# A helical minibinder against a bacterial DUF523 protein

An isoleucine set in a proline-rich loop was the landmark of this site on a bacterial DUF523 domain-containing protein. It was flanked by a stretch carrying serine and threonine hydroxyls and by a loop bearing tyrosine, aspartate and arginine.

The target sequence was: MKKKVAISACLMGQHCRYDGRHNLQQQIIDRYGAENLLPLCPEVLGGLPTPRIPAEMQGNKICTQSGTDVTAAFMAGADEALKQAEAAGVQAAILKAKSPSCGCGLIYDGSFSGRLVPGDGIFTQKLKAKGIKVSTELDYI

The starting binder, 65 residues long, was: QSKREIRRLYKRAEELYFELDKTKDPEEIEILKKELIETFLELEKYGGMSEETAKVYIETVKNYQ

Here is the predicted structure of the unmutated complex.
Amino acid sequence: MKKKVAISACLMGQHCRYDGRHNLQQQIIDRYGAENLLPLCPEVLGGLPTPRIPAEMQGNKICTQSGTDVTAAFMAGADEALKQAEAAGVQAAILKAKSPSCGCGLIYDGSFSGRLVPGDGIFTQKLKAKGIKVSTELDYI
Amino acid sequence: QSKREIRRLYKRAEELYFELDKTKDPEEIEILKKELIETFLELEKYGGMSEETAKVYIETVKNYQ
Repeated sequence: MKKKVAISACLMGQHCRYDGRHNLQQQIIDRYGAENLLPLCPEVLGGLPTPRIPAEMQGNKICTQSGTDVTAAFMAGADEALKQAEAAGVQAAILKAKSPSCGCGLIYDGSFSGRLVPGDGIFTQKLKAKGIKVSTELDYI
Repeated sequence: QSKREIRRLYKRAEELYFELDKTKDPEEIEILKKELIETFLELEKYGGMSEETAKVYIETVKNYQ
């Protein structure tokens, strides 16, 4: 069975962003072929609704703009996404930049102001711990 | 004060999103959508959300299936 590349589902056009929109990156689909991409949305897999109030990482927690601690949902969703990635033999992932689940190298700082800090999203951290290479859509612009 | 009201309104919107996600009754869906839109308008009013951001959220709710 051919090994797949995990990809944040919104990058394949799924409407799973917090605002119900997508981040379709047709050039990534064209490069890899849709059948070779495994779309995953850790936030949906963790039971969060679409649409939803956005969340950012705040220290060791992930909190929504309402102040709700959603760390457990993000962790559960990342665990399920990792399980599916491993079952598919994934060795690389292309994830949505800056998000608290999928950010790689830079994430929002928890102030809901657009400010960025060094860091990885929770799903990215779990993938890297398994030796899976992570990139973002920004690497394909 | 305004900060407490802004937090209450964000919490209300969050609760409404969870309820909307679970609801299949078309009549109840429309009630929840109306409540969400009003909540975003109040967030804008109290300065918890910019006019541009409120417009995006309201449009998303209006287009909710």

That isoleucine, target I53, met Y10, E14 and Y17 on the binder's first helix. Binder E14 also hydrogen-bonded to target T64, S66 and T68, while binder F18 and D21 rested on target P49. From the third helix and the loop after it, binder Y57 reached target Y18, binder T60 reached target D19 and P51, and binder Y64 lay against the same proline.

The structures and binding effects described here were all computed, and would need confirming by experiment. Each step made substitutions in the best design so far, the incumbent, and was judged against it.

## Step 1: A13D/Y17R/F18K

A13D/Y17R/F18K was expected to bind more weakly than the starting design, and was dropped. Binder A13 had grazed target I53, Y17 had covered target P51, R52 and I53, and F18 had sat on target P49. The variant could not be placed reliably, plausibly because it brought charges to a largely nonpolar patch.

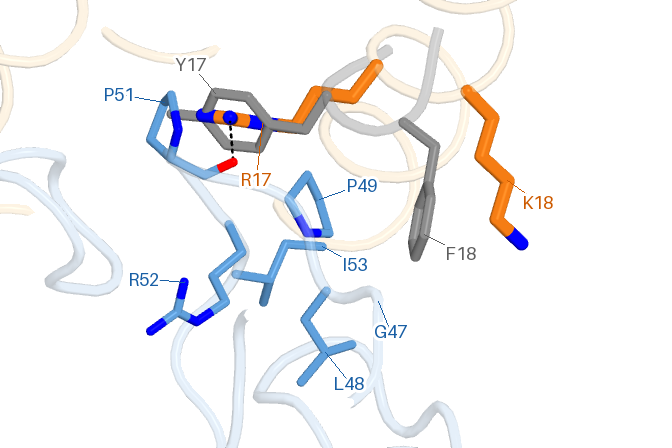
Y17R and F18K beside target P49, P51, R52 and I53, with old side chains gray, new ones orange and target residues blue. In every panel, a dashed line is a polar contact in that particular model; only those that persist from model to model count as bonds in the text.

## Step 2: R7I/Y10I/K11R

With R7I/Y10I/K11R, predicted recognition deteriorated, and the starting design stayed. On helix 1, R7 had skimmed target S66 and G67, Y10 had hydrogen-bonded to target Q65, and K11 to target T68. No dependable pose emerged to show which change mattered.

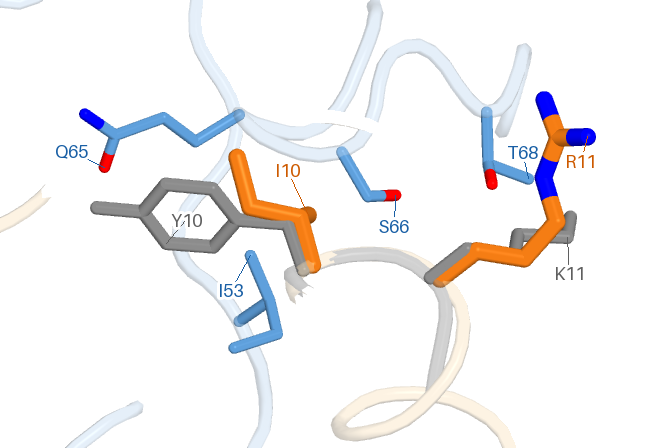
Y10I and K11R, laid onto the earlier design's pose, near target I53, Q65, S66 and T68.

## Step 3: Y17F

The computed outcome of Y17F was strongly positive for binding, and it became the incumbent. Phenylalanine covered target P51, R52 and I53 just as tyrosine had. Over on helix 3, binder V56 gained contact with target D19, and binder Y57 a hydrogen bond to the backbone of target R52. The tyrosine hydroxyl had shown no hydrogen bond to the target, so removing it may have spared the cost of burying an unpaired polar group and let helix 3 settle closer.

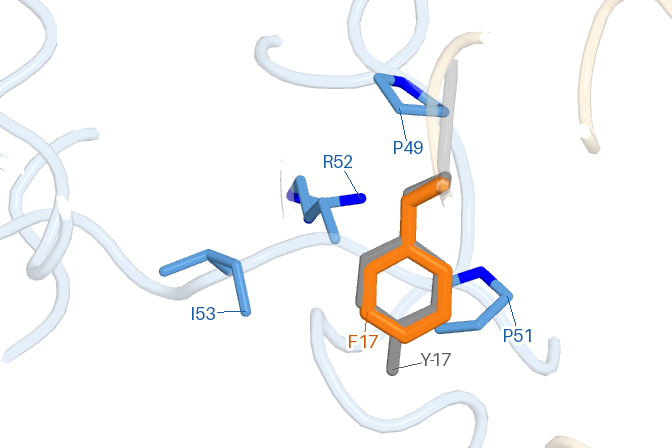
Y17F against target P49, P51, R52 and I53.

## Step 4: E14M/F17L/F18Y

The E14M/F17L/F18Y variant was expected to bind far more weakly than the incumbent, and was set aside. It had no convincing placement. Methionine could not replace the hydrogen bonds from binder E14 to target T64, S66 and T68, a likely cause, although both helix 1 rings facing the target's proline-rich loop had changed too.

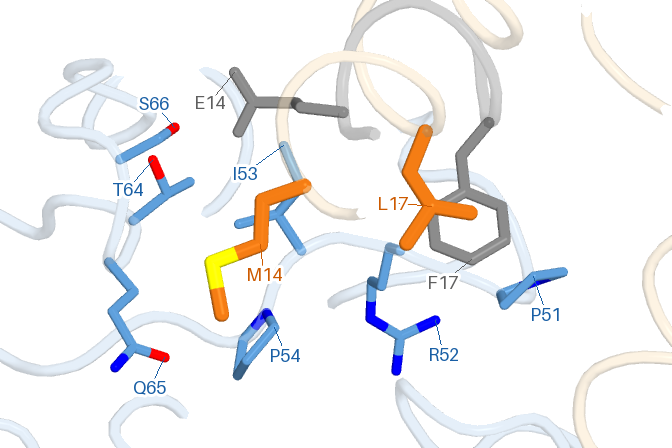
E14M and F17L with target P51, R52, I53, T64 and S66.

## Step 5: V56I

With V56I, modelled recognition continued essentially unaltered, so valine stayed. Both side chains reached from helix 3 to target D19 and R21. An extra methylene apparently had little to gain against these charged residues.

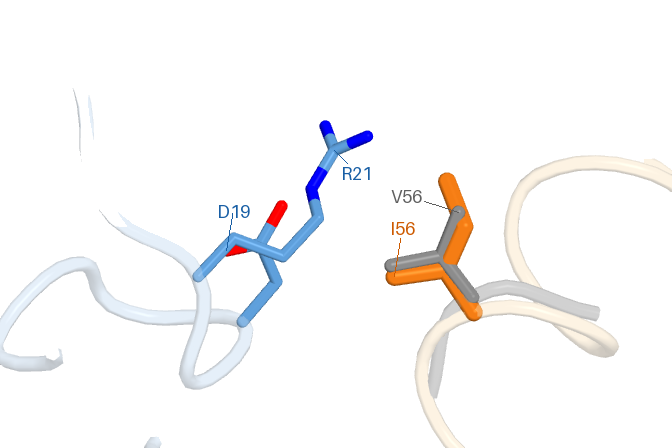
V56I next to target D19 and R21.

## Step 6: E14D/F17Y/T60S

E14D/F17Y/T60S was computed to be strongly negative for binding, and was rejected. Conservative as the substitutions looked, they left no trustworthy pose. Aspartate shortened the acid that had reached target T64, S66 and T68, and serine removed a methyl from the residue lying on target D19 and P51. F17Y also reversed step 3, which probably accounted for some of the loss.

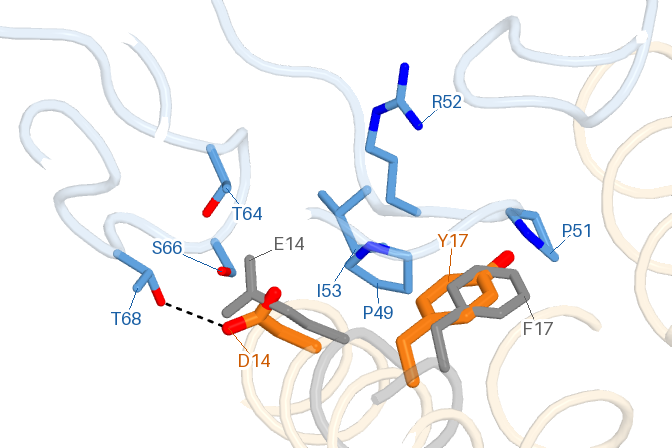
E14D and F17Y near target P51, R52, I53, T64, S66 and T68.

## Step 7: Y57E

Y57E was expected to bind much more weakly, and the incumbent stood. Binder Y57 had lain against target Y18 and D19 while hydrogen-bonding to the backbone of target R52; with glutamate, the binder's position became uncertain. Losing the ring and its hydroxyl, and setting an acid near target D19, could each have contributed.

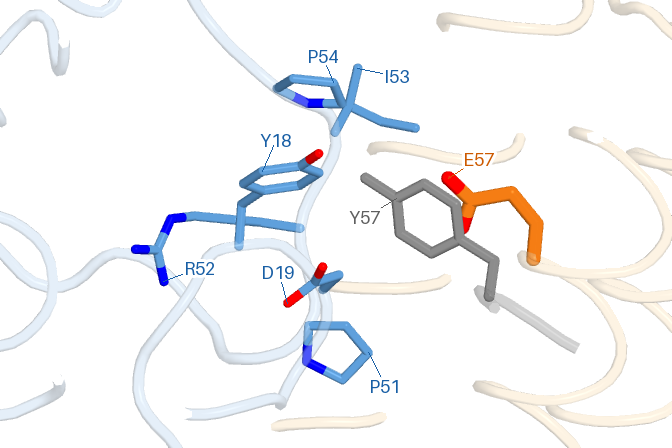
Y57E among target Y18, D19, P51 and R52.

## Step 8: E14Y

With E14Y, predicted recognition deteriorated sharply, and glutamate was retained. Binder E14 had leaned on target I53 and hydrogen-bonded to target T64, S66 and T68, whereas the tyrosine variant found no secure seat. This single substitution tied the loss to position 14. A carboxylate can accept hydrogen bonds from several directions at once, which a bulky phenol presumably could not imitate here.

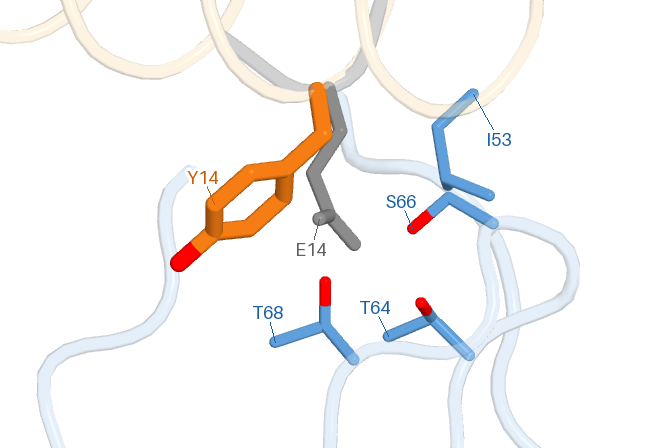
E14Y, laid onto the earlier design's pose, with target I53, T64, S66 and T68.

## Step 9: R7K

The computed outcome of R7K was flat, and it was not kept. Arginine had brushed target S66 and G67, and lysine brushed only the serine. One long cation seemed as good as another at this edge of the interface.

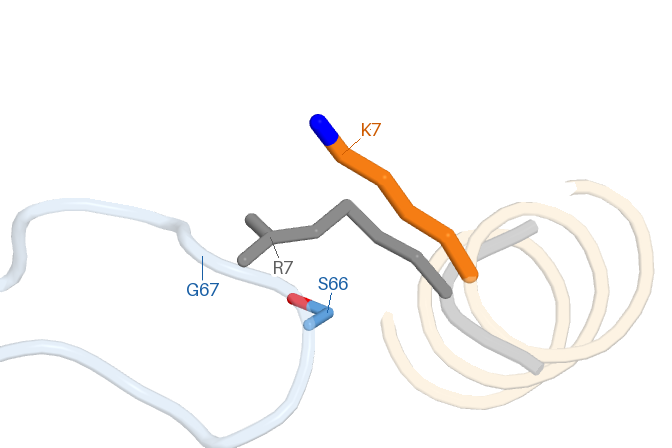
R7K near target S66 and G67.

## Step 10: T39V

T39V was expected to bind about as tightly as the incumbent, which stayed in place. Neither threonine nor the similarly shaped valine made lasting contact with the target from this helix 2 position.

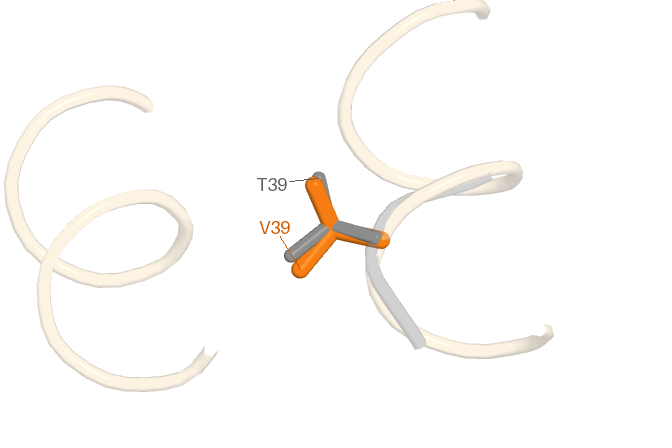
T39V, with no target residue close enough to be drawn.

## Step 11: F17W/Y57E/T60V

With F17W/Y57E/T60V, modelled recognition fell steeply, and the variant was discarded without a credible pose. Tryptophan enlarged the ring facing target P51, R52 and I53, and valine removed the hydroxyl that had likely bonded to the backbone of target D19. Since Y57E alone had been very costly, neither companion could be judged.

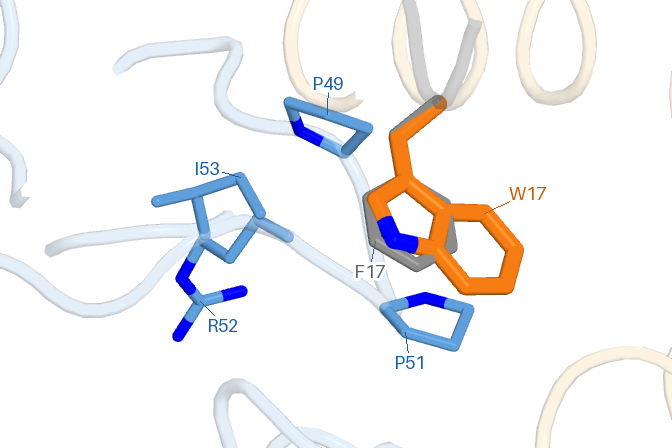
F17W beside target P49, P51, R52 and I53.

## Step 12: Y10L/L41K/V56I

Y10L/L41K/V56I was computed to be positive for binding, and all three substitutions joined Y17F in the new incumbent. Binder L10 still lay on target Q65 and S66, but gave up the tyrosine's hydrogen bond to Q65 and its contact with target I53. Position 41, on helix 2, had no persistent contact before or after, and I56 met target D19 and R21 as valine had. V56I alone had been neutral, which pointed toward the other substitutions or the combination; the contacts did not explain the gain.

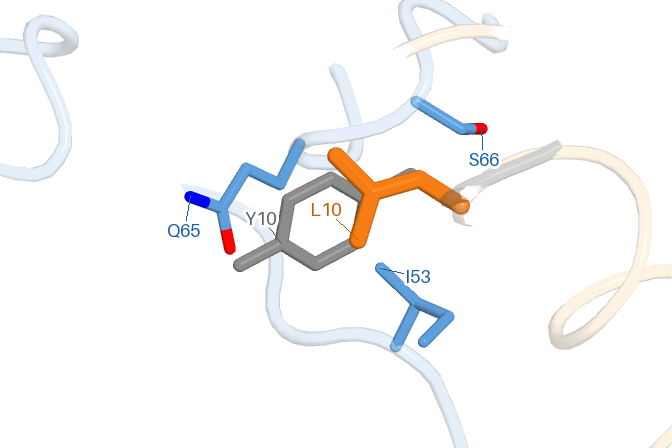
Y10L with target I53, Q65 and S66.

## Step 13: R8N

R8N was expected to bind about as tightly as the new incumbent, and was not adopted. Although it sat on helix 1, position 8 engaged the target consistently with neither side chain, and its charge appeared dispensable.

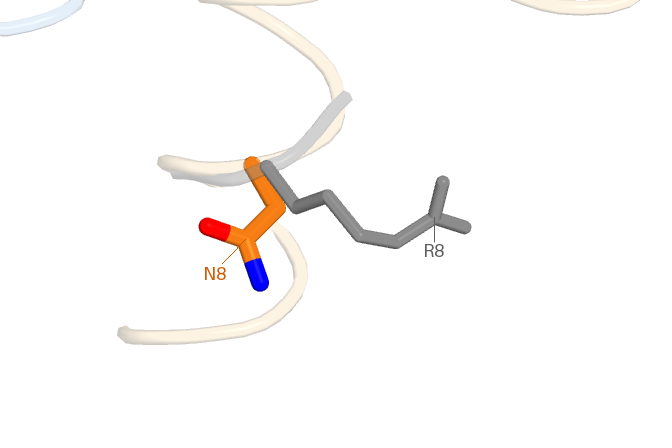
R8N, with no target residue near enough to appear.

## Step 14: R7K/L36A/T53Q

With R7K/L36A/T53Q, predicted recognition was much the same, and the incumbent remained. Binder K7 rested on target S66, which arginine had only grazed, and binder Q53 on helix 3 picked up a faint touch on target Y18 and D19. Position 36 on helix 2 stayed out of the interface. These peripheral additions seemed to count for little.

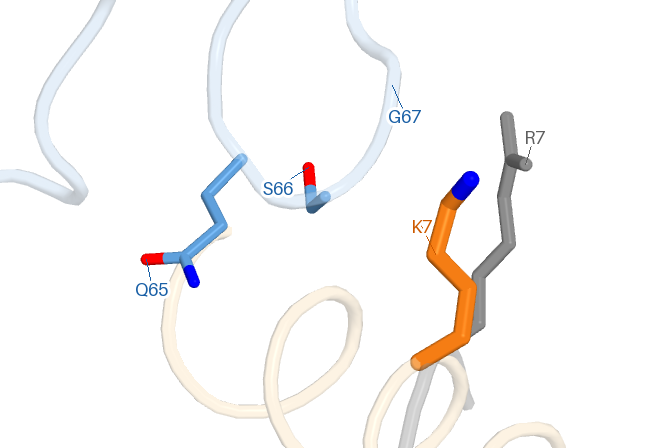
R7K alongside target Q65, S66 and G67.

## Step 15: L10R/E14G/F18K

The computed outcome of L10R/E14G/F18K was heavily negative for binding, and it was dropped. No reliable complex was obtained. Glycine deleted the side chain bonded to target T64, S66 and T68 and may have loosened helix 1, while cations replaced the nonpolar binder residues on target Q65 and P49. The loss at position 14 was a reasonable suspect, but was not isolated.

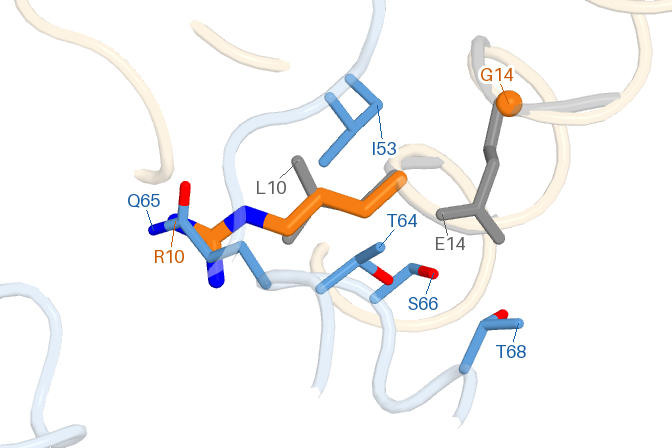
E14G and L10R, laid onto the earlier design's pose, near target I53, T64, Q65, S66 and T68.

## Step 16: K11Y/A13Y/F40A

K11Y/A13Y/F40A was expected to bind far more weakly, and was rejected. Binder K11 had touched target S66 and hydrogen-bonded to target T68, while A13 and the helix 2 residue F40 had just reached target I53. The variant's placement was doubtful. Crowding at position 13, loss of the lysine's bond or a cavity between the binder's helices could have been responsible.

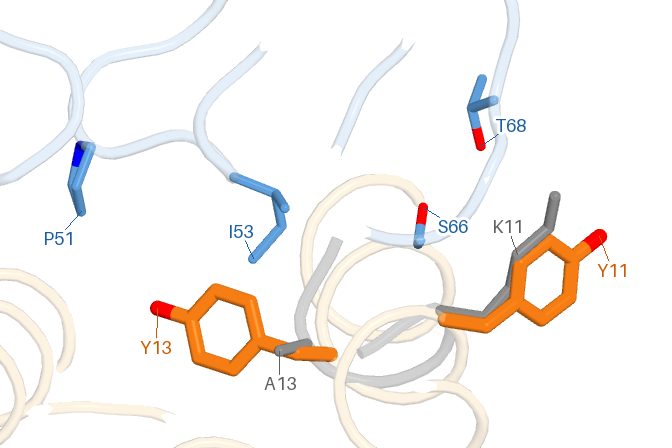
K11Y and A13Y with target P51, I53, S66 and T68.

## Step 17: F17L/F18I/F40Y

With F17L/F18I/F40Y, modelled recognition deteriorated greatly, and the incumbent held. Here the new contacts could be read. Binder L17 still covered target P51, R52 and I53, but I18 lost the hold on target P49, and Y40 the light touch on target I53. Aromatic rings stack well on proline, so the loss of binder F18 was an attractive explanation, though no step changed it alone.

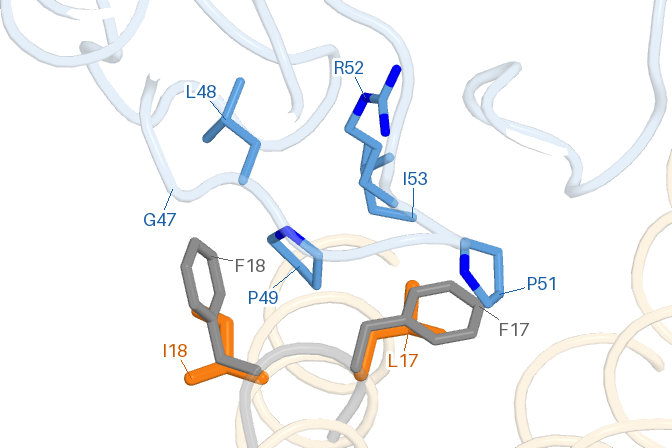
F17L and F18I along target P49, P51, R52 and I53.

## Step 18: F17M

F17M was computed to be flat for binding, so phenylalanine stayed. Methionine also lay across target P51, R52 and I53. Elsewhere, binder T60 gained contact with target G20, and binder Y64 came off target P51. The position apparently did not require a ring, provided the side chain offered enough nonpolar surface.

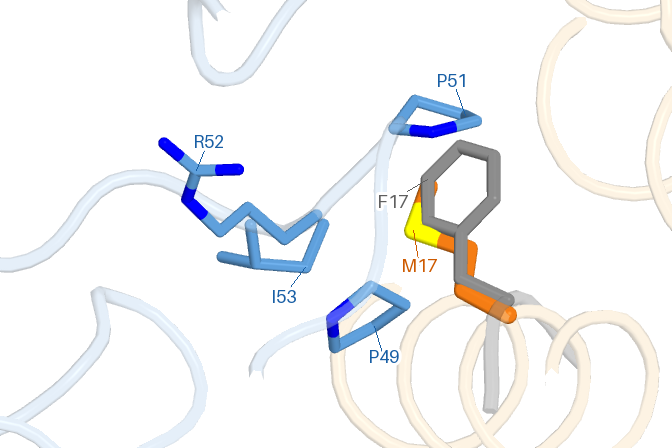
F17M against target P49, P51, R52 and I53.

## Step 19: E14Q/I56D/Y57F

E14Q/I56D/Y57F was expected to bind much more weakly, and was not carried forward. It gave no well-defined pose. Glutamine removed the charge facing target T64, S66 and T68, aspartate put an acid beside target D19, and phenylalanine lacked the hydroxyl that had presumably bonded to the backbone of target R52. Their shares of the loss could not be separated.

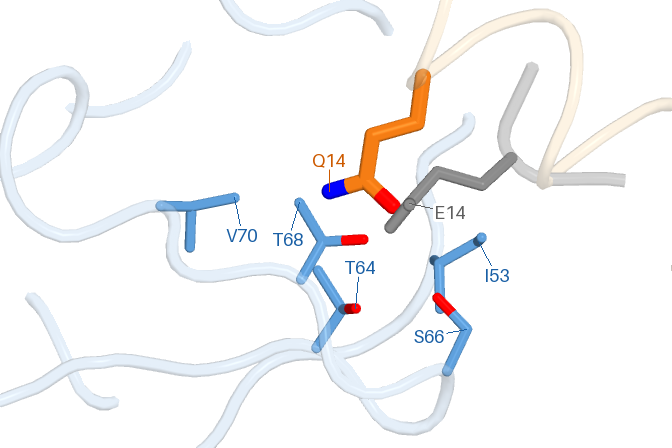
E14Q near target I53, T64, S66 and T68.

## The final design: Y10L/Y17F/L41K/V56I

The best design was the incumbent from step 12. It was predicted to bind far better than the start, with a confidently modelled interface.

Its sequence was: QSKREIRRLLKRAEELFFELDKTKDPEEIEILKKELIETFKELEKYGGMSEETAKIYIETVKNYQ

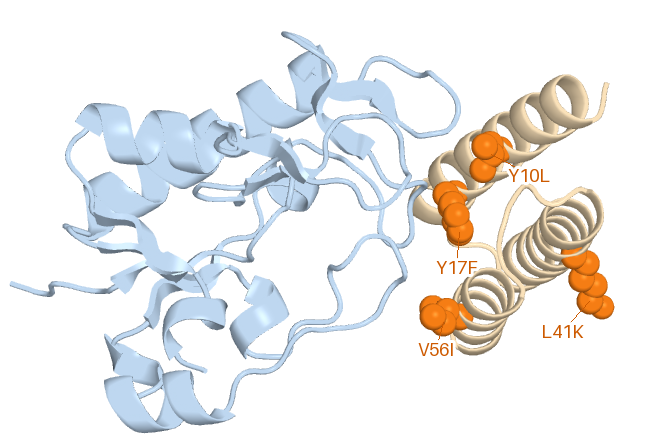
The whole final complex, with the target pale blue, the binder pale orange and the side chains that differ from the start as orange spheres.

## What this target wanted from a binder

The predictions favored an interface carried by binder positions 14, 17 and 57. At 14 they favored glutamate, lying on target I53 and bonding to target T64, S66 and T68; every variant without it fared far worse, although only tyrosine was tested alone. At 17 they favored phenylalanine or methionine, nonpolar side chains over target P51, R52 and I53, with tyrosine well behind. At 57 they favored tyrosine over glutamate, bridging target Y18 and D19 and the backbone of target R52.

The supporting positions rested on thinner evidence. The best model kept binder F18 on target P49, binder K11 bonded to target T68 and binder T60 bonded to the backbone of target D19, with leucine at binder position 10 and a small alanine at 13. Valine and isoleucine served about equally at 56, and binder positions 7, 8 and 39 accepted their single substitutions without predicted benefit.

The predictions argued against an acid at 57 or tyrosine at 14 or 17. More tentatively, since these came in combinations, they also argued against charges facing the target's proline-rich loop, an acid at 56 and bulk at 13.